The target was an ImmA/IrrE family metallo-endopeptidase from Gammaproteobacteria. Its site was a patch of helices and loops, with hydrophobic side chains lying among charged and polar ones.

Target sequence: MNELNQVLDFFREIGISYQLEPLPASGFLPGVLIKNGALLIDPEQLSYPGDLLHEAGHIAVVPSAKRHLLNDNVNESANQGPAEEMAAIAWSWAALQHLKLPPQFLFHPAGYKGGSDSYIEAFTTGGGFGHPMLSWYGMCHPAGTEAGYPQMQLWLRP

Starting minibinder, 73 residues: NRHLEILEHFRPFLSPEMADALEAYIRQSGGNRLYVFPYEDKDGNEVPVPIAAKSEADARKLFRAFADLLDAR

Structure prediction before any mutation:
């Protein structure tokens, strides 16, 4: 509960739009979806609030001019390929670090096709993937430099 | 560094900004090695997935988890 409020406060601070409302049941990602560049969130269905960080990452890495076009649908990923998925995951890790939440909040055991421990190991040891994209988008300094990833300079891609 | 040599091979095909970001990624890896795995998307295109990890086994495990996630989305 406190973690959910912490995440929602963060979204308000950085400018990610969301609305709390009942959602239809979904087998893929219960309790959250993206509609017109905003998060629709059903707290009653949301078992893992860390999933909000991952979905927010998809919104955050879309260029500002195209962000309003981003939608999830029940049967497919909206408008994003493997590179954007890598960037969204790297963004979600940076958000997790900023909020000082435990790694399992984001990479929880019921998600990531059973690979959560591998994501945690990779990102906690300075490995993983995706943050070179964030640097290329102008959202952070390169990792390993002063004030570099996972510290963010911009939370939303210009 | 072997990873930096691999980057130099691909550098002519990258923007300067992307090359700098990948170089910083390699340097940030803290002794990790860079492993590149092919992922076949839904259209049959082969997309390279670069992963930094301590071993090929670790990188392959993360790649499999990531590929499974992509297949589900």
């Amino acid at each position: 509960m406190n973690e959910l409020n912490q995440v929602l406060d963060f979204f308000r601070e950085i400018g990610i739009s969301y609305q709390l409302e009942p959602l239809p049941a979904s087998g893929f990602l219960p309790g959250v979806l993206i509609k017109n560049g905003a998060l629709l969130i059903d707290p009653e269905q949301l078992s893992y609030p860390g999933d909000l960080l991952h979905e927010a990452g998809h919104i955050a890495v879309v260029p500002s001019a195209k962000r309003h076009l981003l939608n999830d649908n029940v049967n497919e990923s909206a408008n994003q390929g493997p590179a954007e998925e890598m960037a969204a995951i790297a963004w979600s890790w940076a958000a997790l670090q900023h909020l000082k939440l435990p790694p399992q909040f984001l990479f929880h055991p019921a998600g990531y096709k059973g690979g959560s421990d591998s994501y945690i190991e990779a990102f906690t040891t300075g490995g993983g993937f995706g943050h070179p994209m964030l640097s290329w988008y102008g959202m952070c300094h390169p990792a390993g430099t002063e004030a570099g990833y996972p510290q963010m300079q911009l939370w939303l891609r210009p | 560094n072997r990873h930096l040599e691999i980057l130099e091979h691909f550098r002519p095909f990258l923007s300067p900004e992307m090359a700098d970001a990948l170089e910083a990624y390699i340097r940030q890896s803290g002794g990790n090695r860079l492993y590149v795995f092919p992922y076949e998307d839904k259209d049959g295109n082969e997309v390279p997935v670069p992963i930094a990890a301590k071993s090929e086994a670790d990188a392959r495990k993360l790649f499999r988890a990531f590929a499974d996630l992509l297949d589900a989305r």

The binder's second helix lay against target Pro132, Met133 and Trp136, its second strand ran beside target Gly127 to Phe129, and its third helix covered target Glu85, Tyr112 and Tyr119. All complexes here were modeled and all outcomes predicted from them, with nothing measured. Each round mutated the incumbent, the best binder up to that point.

Round 1 made p.Leu69Ile in the third helix, where the leucine rested on target Glu85 and Tyr112. The binder bearing it was predicted to underperform the incumbent by a wide margin. It could not be placed reliably on the target. Isoleucine branches next to the backbone, which may have suited the helix poorly and shortened its reach.

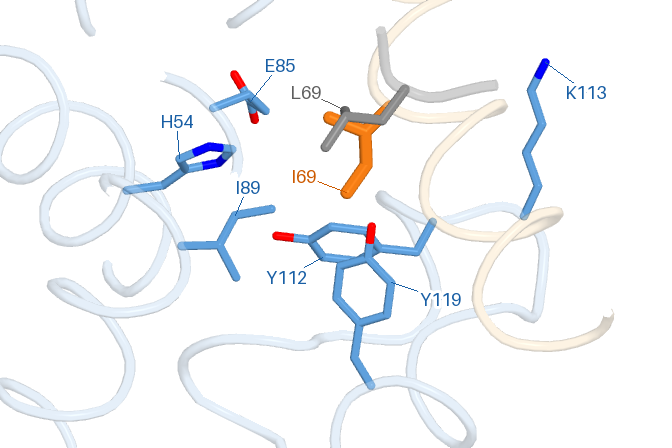
Binder p.Leu69Ile near target Glu85 and Tyr112, with the old side chain gray, the new one orange and target residues blue. Throughout, dashed lines are the polar contacts of just the one model drawn; a bond that most other predictions lack is treated as absent in the text.

Round 2 made p.Ile51Arg in the second strand, at a residue lying against target Phe129. When it came to this mutation, modeled binding got far worse. No dependable complex emerged, probably because a long, charged side chain was a poor partner for the aromatic ring.

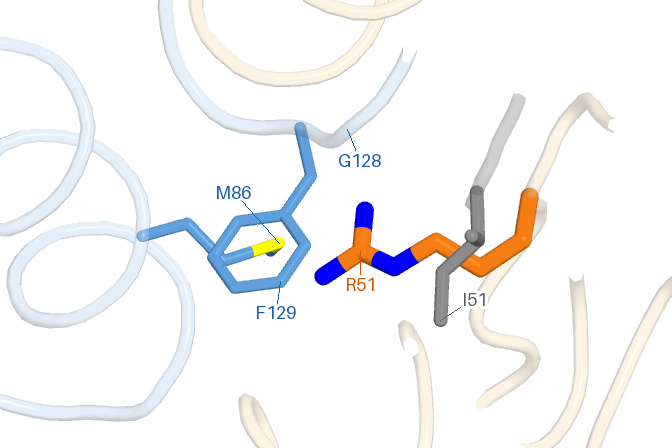
Binder p.Ile51Arg, superimposed on the earlier design's pose, with target Met86, Gly128 and Phe129.

Round 3 made p.Ala52Phe in the same strand. The alanine touched target Gly127 and shared a backbone hydrogen bond with target Gly128. Following the mutation, the binder was predicted to bind more strongly, and it became the incumbent. Phenylalanine kept both contacts, while binder Glu17, Tyr25 and Phe66 newly met target Met133, Ala143 and Pro82, respectively. The ring may have filled space beside the glycine-rich loop and helped seat the rest of the binder.

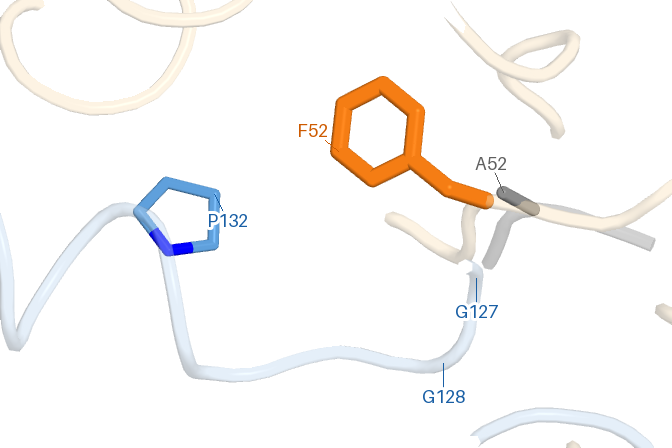
Binder p.Ala52Phe with target Gly127, Gly128 and Pro132.

Round 4 made p.Asn32Gly in a binder loop that only grazed target Gly126. The predicted effect was much stronger binding, and the mutation was carried forward. The glycine had no lasting contact with the target, so its contacts did not explain the gain. Glycine allows backbone angles that other residues resist, and it may have relaxed the loop.

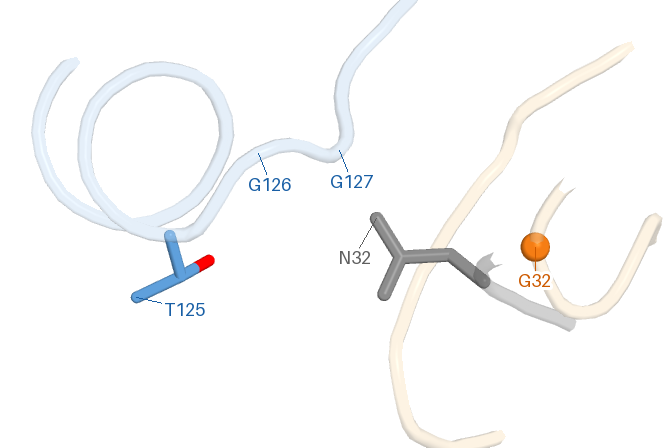
Binder p.Asn32Gly with target Thr125, Gly126 and Gly127.

Round 5 made p.Met18Glu in the second helix, where the incumbent's methionine touched target Ala83 and Met133. The computed result was a probable loss in affinity. The glutamate found no stable partner. Binder Glu17 lost target Met133 and Tyr137, and binder Leu22 lost target Pro132, although contacts formed elsewhere. A charge facing this nonpolar surface probably loosened the helix's hold.

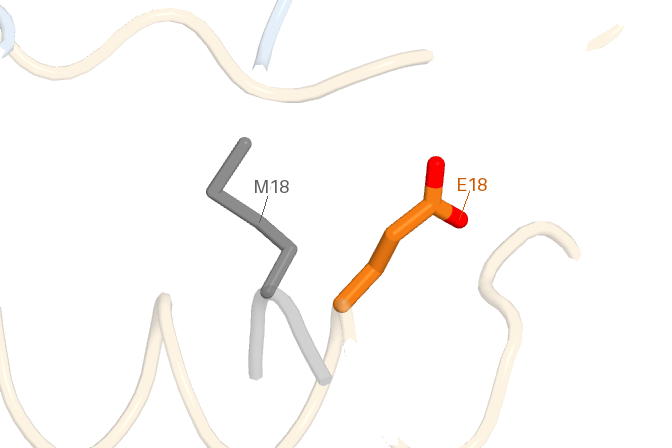
Binder p.Met18Glu, with the old binder superimposed on the new pose and no target residue near enough to draw.

Round 6 made p.Leu62Phe in the third helix. The leucine nestled among target Tyr119, Ala122, Gly128 and Phe129. The binder bearing phenylalanine underperformed the incumbent in the prediction. Of those partners the ring kept only Ala122, and it touched target Ser118 and Glu121 instead. It was probably too bulky for the leucine's niche, and a new salt bridge from binder Lys61 to target Glu121 did not compensate.

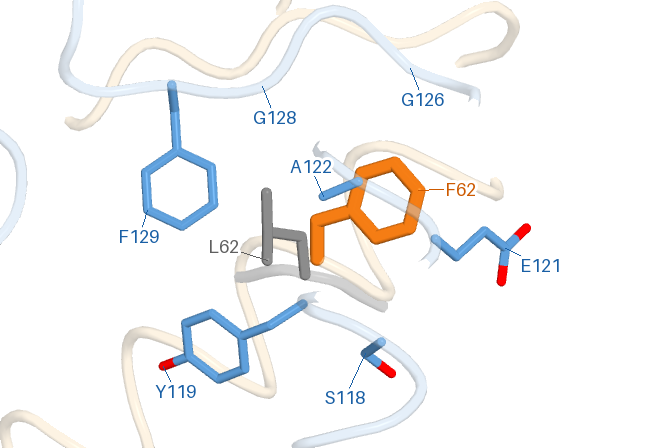
Binder p.Leu62Phe with target Ser118, Tyr119, Glu121, Ala122 and Phe129.

Round 7 paired p.Asp20Val with p.Gln28Tyr in the second helix, where the old residues touched target Trp136 and Pro142, respectively. With this pair, modeled binding got worse. Both new side chains kept those partners, and binder Lys54 gained a salt bridge to target Glu121. However, binder Glu17 left target Met133 and Tyr137, and binder Ala24 left target Trp136. The helix may have shifted, though neither mutation could be singled out.

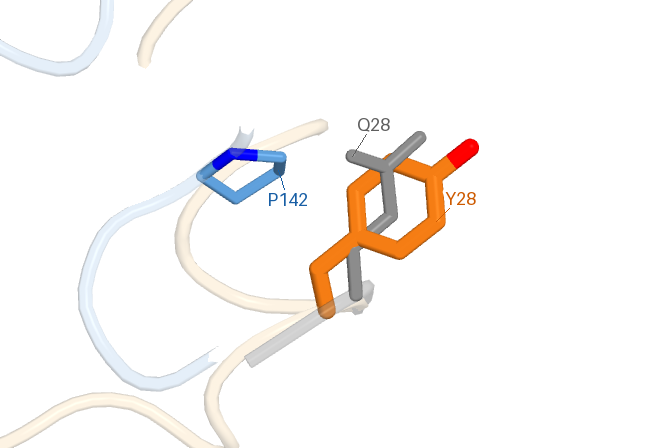
Binder p.Gln28Tyr with target Pro142.

Round 8 combined p.Asp20Ile and p.Phe52Ser. The aspartate lay on target Trp136, and the phenylalanine's backbone bonded to target Gly128. Following these mutations, the binder was expected to bind more weakly. Both contacts survived and the serine touched target Gly127, but binder Glu17, Leu22 and Ala24 lost target Tyr137, Pro132 and Trp136, respectively. Removing the ring or putting a beta-branched residue in the helix could each have contributed.

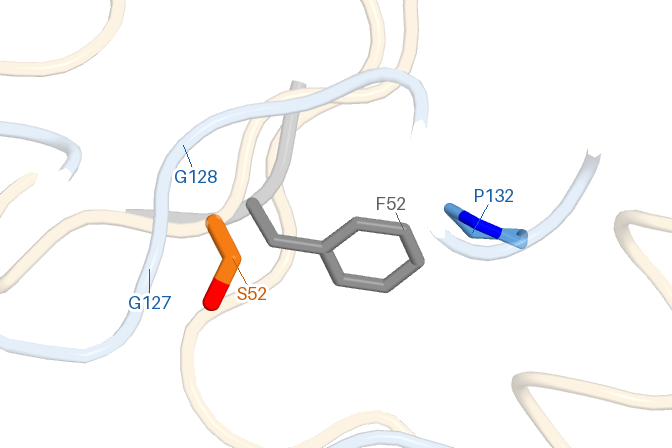
Binder p.Phe52Ser with target Gly127, Gly128 and Pro132.

Round 9 made p.Leu70Lys in the third helix, where the leucine leaned on target Pro82 and Glu85. The predicted effect was far weaker binding. The model gave no trustworthy placement. Although lysine might have paired with the glutamate, the result suggested that nonpolar packing mattered more here than an opposite charge.

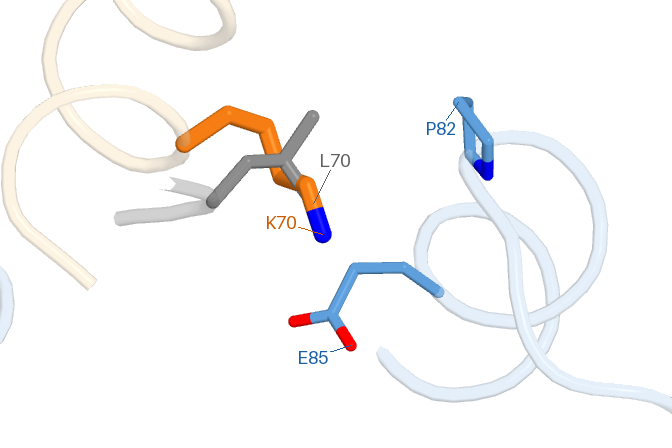
Binder p.Leu70Lys with target Pro82 and Glu85.

Round 10 made p.Ala65Gly in the same helix, at an alanine set against target Gly115 and Tyr119. The prediction read as a large loss in affinity. The glycine only brushed target Tyr112 and Tyr119. Removing the methyl group probably cost a close fit and made the helix less stable.

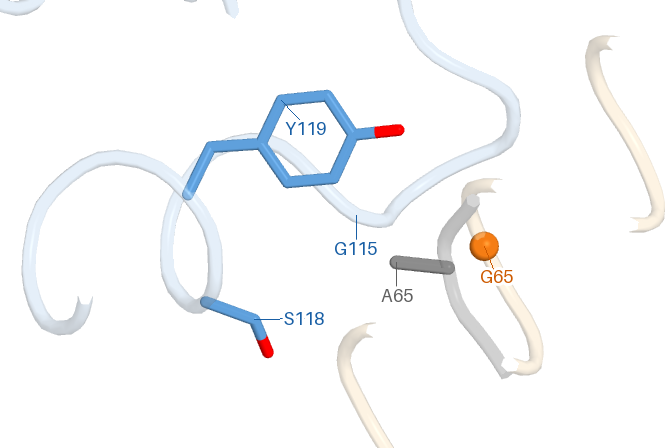
Binder p.Ala65Gly with target Gly115, Ser118 and Tyr119.

Round 11 combined p.Val49Ser and p.Leu62Lys. The strand valine lightly touched target Met86, while the leucine occupied its niche by target Tyr119 and Phe129. The binder bearing both was predicted to fall far short of the incumbent. It had no reliable bound arrangement. A charge in the hydrophobic niche was a plausible cause, but the serine may also have weakened the strand.

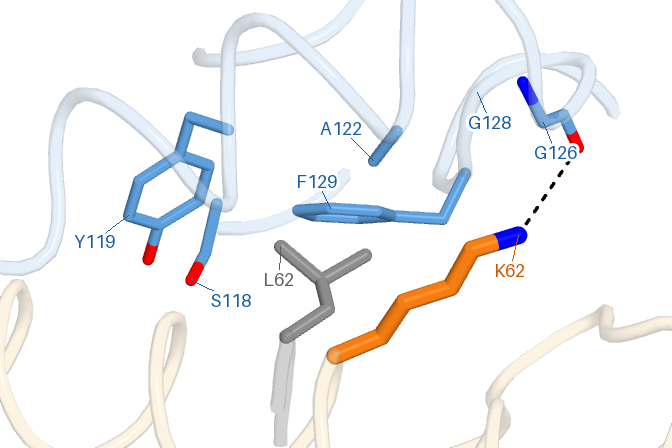
Binder p.Leu62Lys with target Tyr119, Ala122, Gly128 and Phe129.

Round 12 made p.Asp58Lys and p.Asp68Pro in the third helix. Binder Asp58 sat near the similarly charged target Glu121, and binder Asp68 touched target Lys113. For this pair, modeled binding got far worse. The new lysine formed a salt bridge with target Glu121 and the proline stayed on target Lys113, but binder Phe66 lost target Pro82 and binder Leu69 lost target Tyr112. Proline may have distorted the helix enough to outweigh any benefit from the charge, although the mutations were not tested separately.

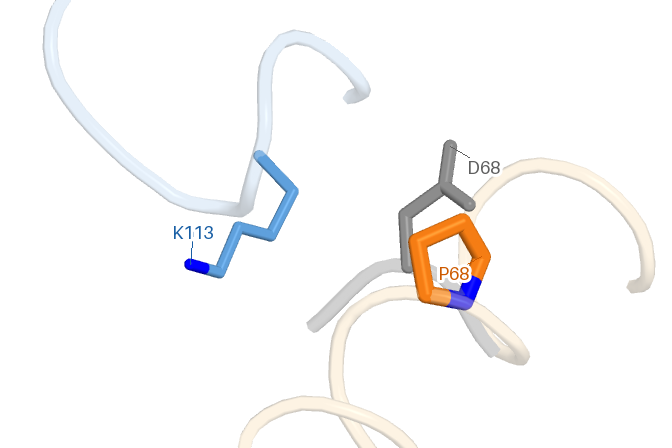
Binder p.Asp68Pro with target Lys113.

Round 13 paired p.Gln28Tyr with p.Lys61Gln. Binder Gln28 rested on target Pro142, and binder Lys61, in the third helix, skimmed target Ser118. Following these mutations, the binder was predicted to bind more weakly. The new glutamine hydrogen-bonded to target Ser118, while the tyrosine had no consistent partner. Both variants with this tyrosine fared worse, which cast suspicion on it without isolating it.

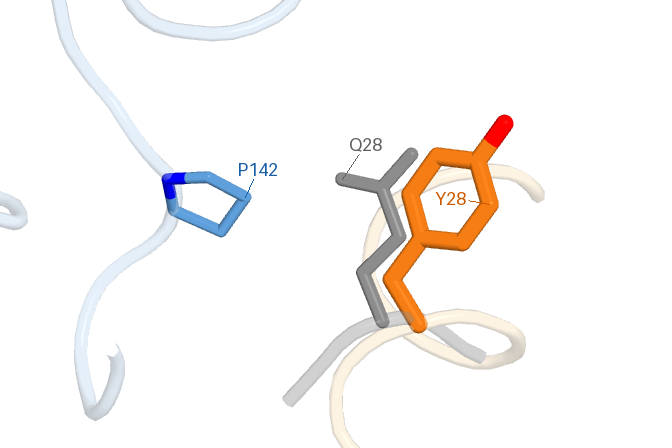
Binder p.Gln28Tyr shown alongside target Pro142.

Round 14 made p.Tyr25Met and p.Gln28Ser in the second helix. The tyrosine spanned target His131, Pro132 and Ala143, and the glutamine met target Pro142. The likely effect, as modeled, was weaker binding. Methionine kept only target His131 and Pro132, and serine just grazed target Ala143. Binder Glu17 gained target Trp136 but lost target Met133, Tyr137 and a salt bridge to target Arg157. Together, the smaller side chains probably gave the helix less support.

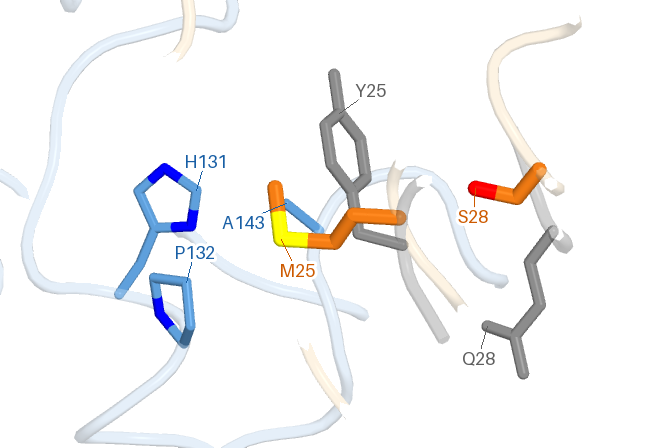
Binder p.Tyr25Met and p.Gln28Ser, with the old binder superimposed on the new pose, near target His131, Pro132 and Ala143.

Round 15 combined p.Ala21Trp and p.Lys61Leu. The alanine, in the second helix, sat against target Met133 and Trp136, and the lysine scarcely reached target Ser118. The prediction pointed to a loss in affinity. Tryptophan only brushed target Pro132, leucine remained marginal at target Ser118, and binder Glu17 again lost target Met133, Tyr137 and Arg157. The large ring may have pushed the helix away, though the leucine's share was unknown.

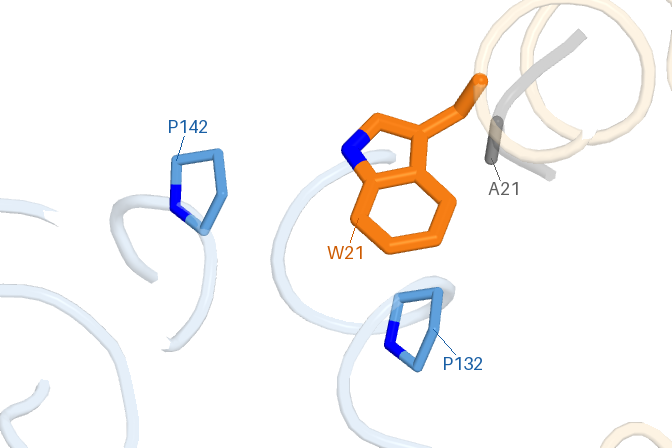
Binder p.Ala21Trp, with the old binder superimposed on the new pose, near target Pro132 and Pro142.

Round 16 combined p.Pro48Val and p.Leu69Phe. The proline, in the second strand, had no regular target contact, and the incumbent's leucine touched target Tyr112. The binder bearing both was predicted to outperform the incumbent, and it took its place. The valine likewise stayed off the target, while the phenylalanine reached target His54, Glu85 and Tyr112. The ring probably filled space that leucine and isoleucine could not, but valine may also have steadied the strand, so the gain belonged to the pair.

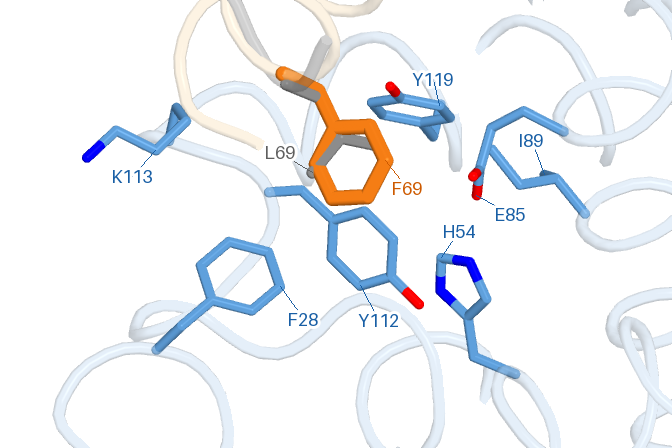
Binder p.Leu69Phe with target Phe28, His54, Glu85 and Tyr112.

The best design carried p.Asn32Gly, p.Pro48Val, p.Ala52Phe and p.Leu69Phe. It was predicted to bind far better than the starting binder, and its interface was modeled with confidence.

Final sequence: NRHLEILEHFRPFLSPEMADALEAYIRQSGGGRLYVFPYEDKDGNEVVVPIFAKSEADARKLFRAFADFLDAR

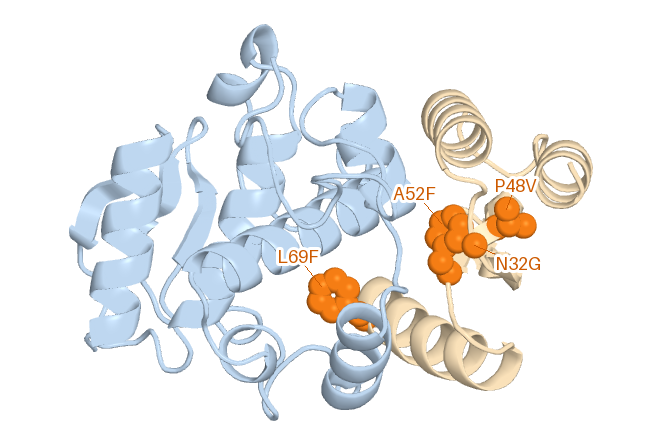
The whole final complex, with the target pale blue, the binder pale orange and side chains that differ from the start as orange spheres.

The predictions favored a closely fitted, mostly hydrophobic face built from two helices and a strand. On the binder's third helix, that meant leucine at 62 beside target Tyr119 and Phe129, alanine at 65, and leucine at 70 against target Pro82 and Glu85. Phenylalanine at binder position 69, reaching target His54 and Tyr112, was favored together with valine at 48. Binder Phe66 packed broadly and binder Arg73 paired with target Glu85, but neither was varied. In the binder's strand, the models preferred nonpolar isoleucine at 51 and an aromatic ring at 52, which in the final complex touched target His131 and Pro132 while its backbone bonded to target Gly128.

On the binder's second helix, the favored set was methionine at 18, a small alanine at 21, tyrosine at 25 and glutamine at 28, the last three judged only from paired mutations. Binder Glu17 held target Tyr137 and Arg157, and several weaker variants lost one or both of these contacts. Glycine was strongly favored at binder loop position 32. The predictions argued against charges at hydrophobic contacts, extra bulk at binder position 62 and possibly 21, and glycine, beta-branching or probably proline at the tested positions of the third helix. New salt bridges at the rim did not make up for lost packing.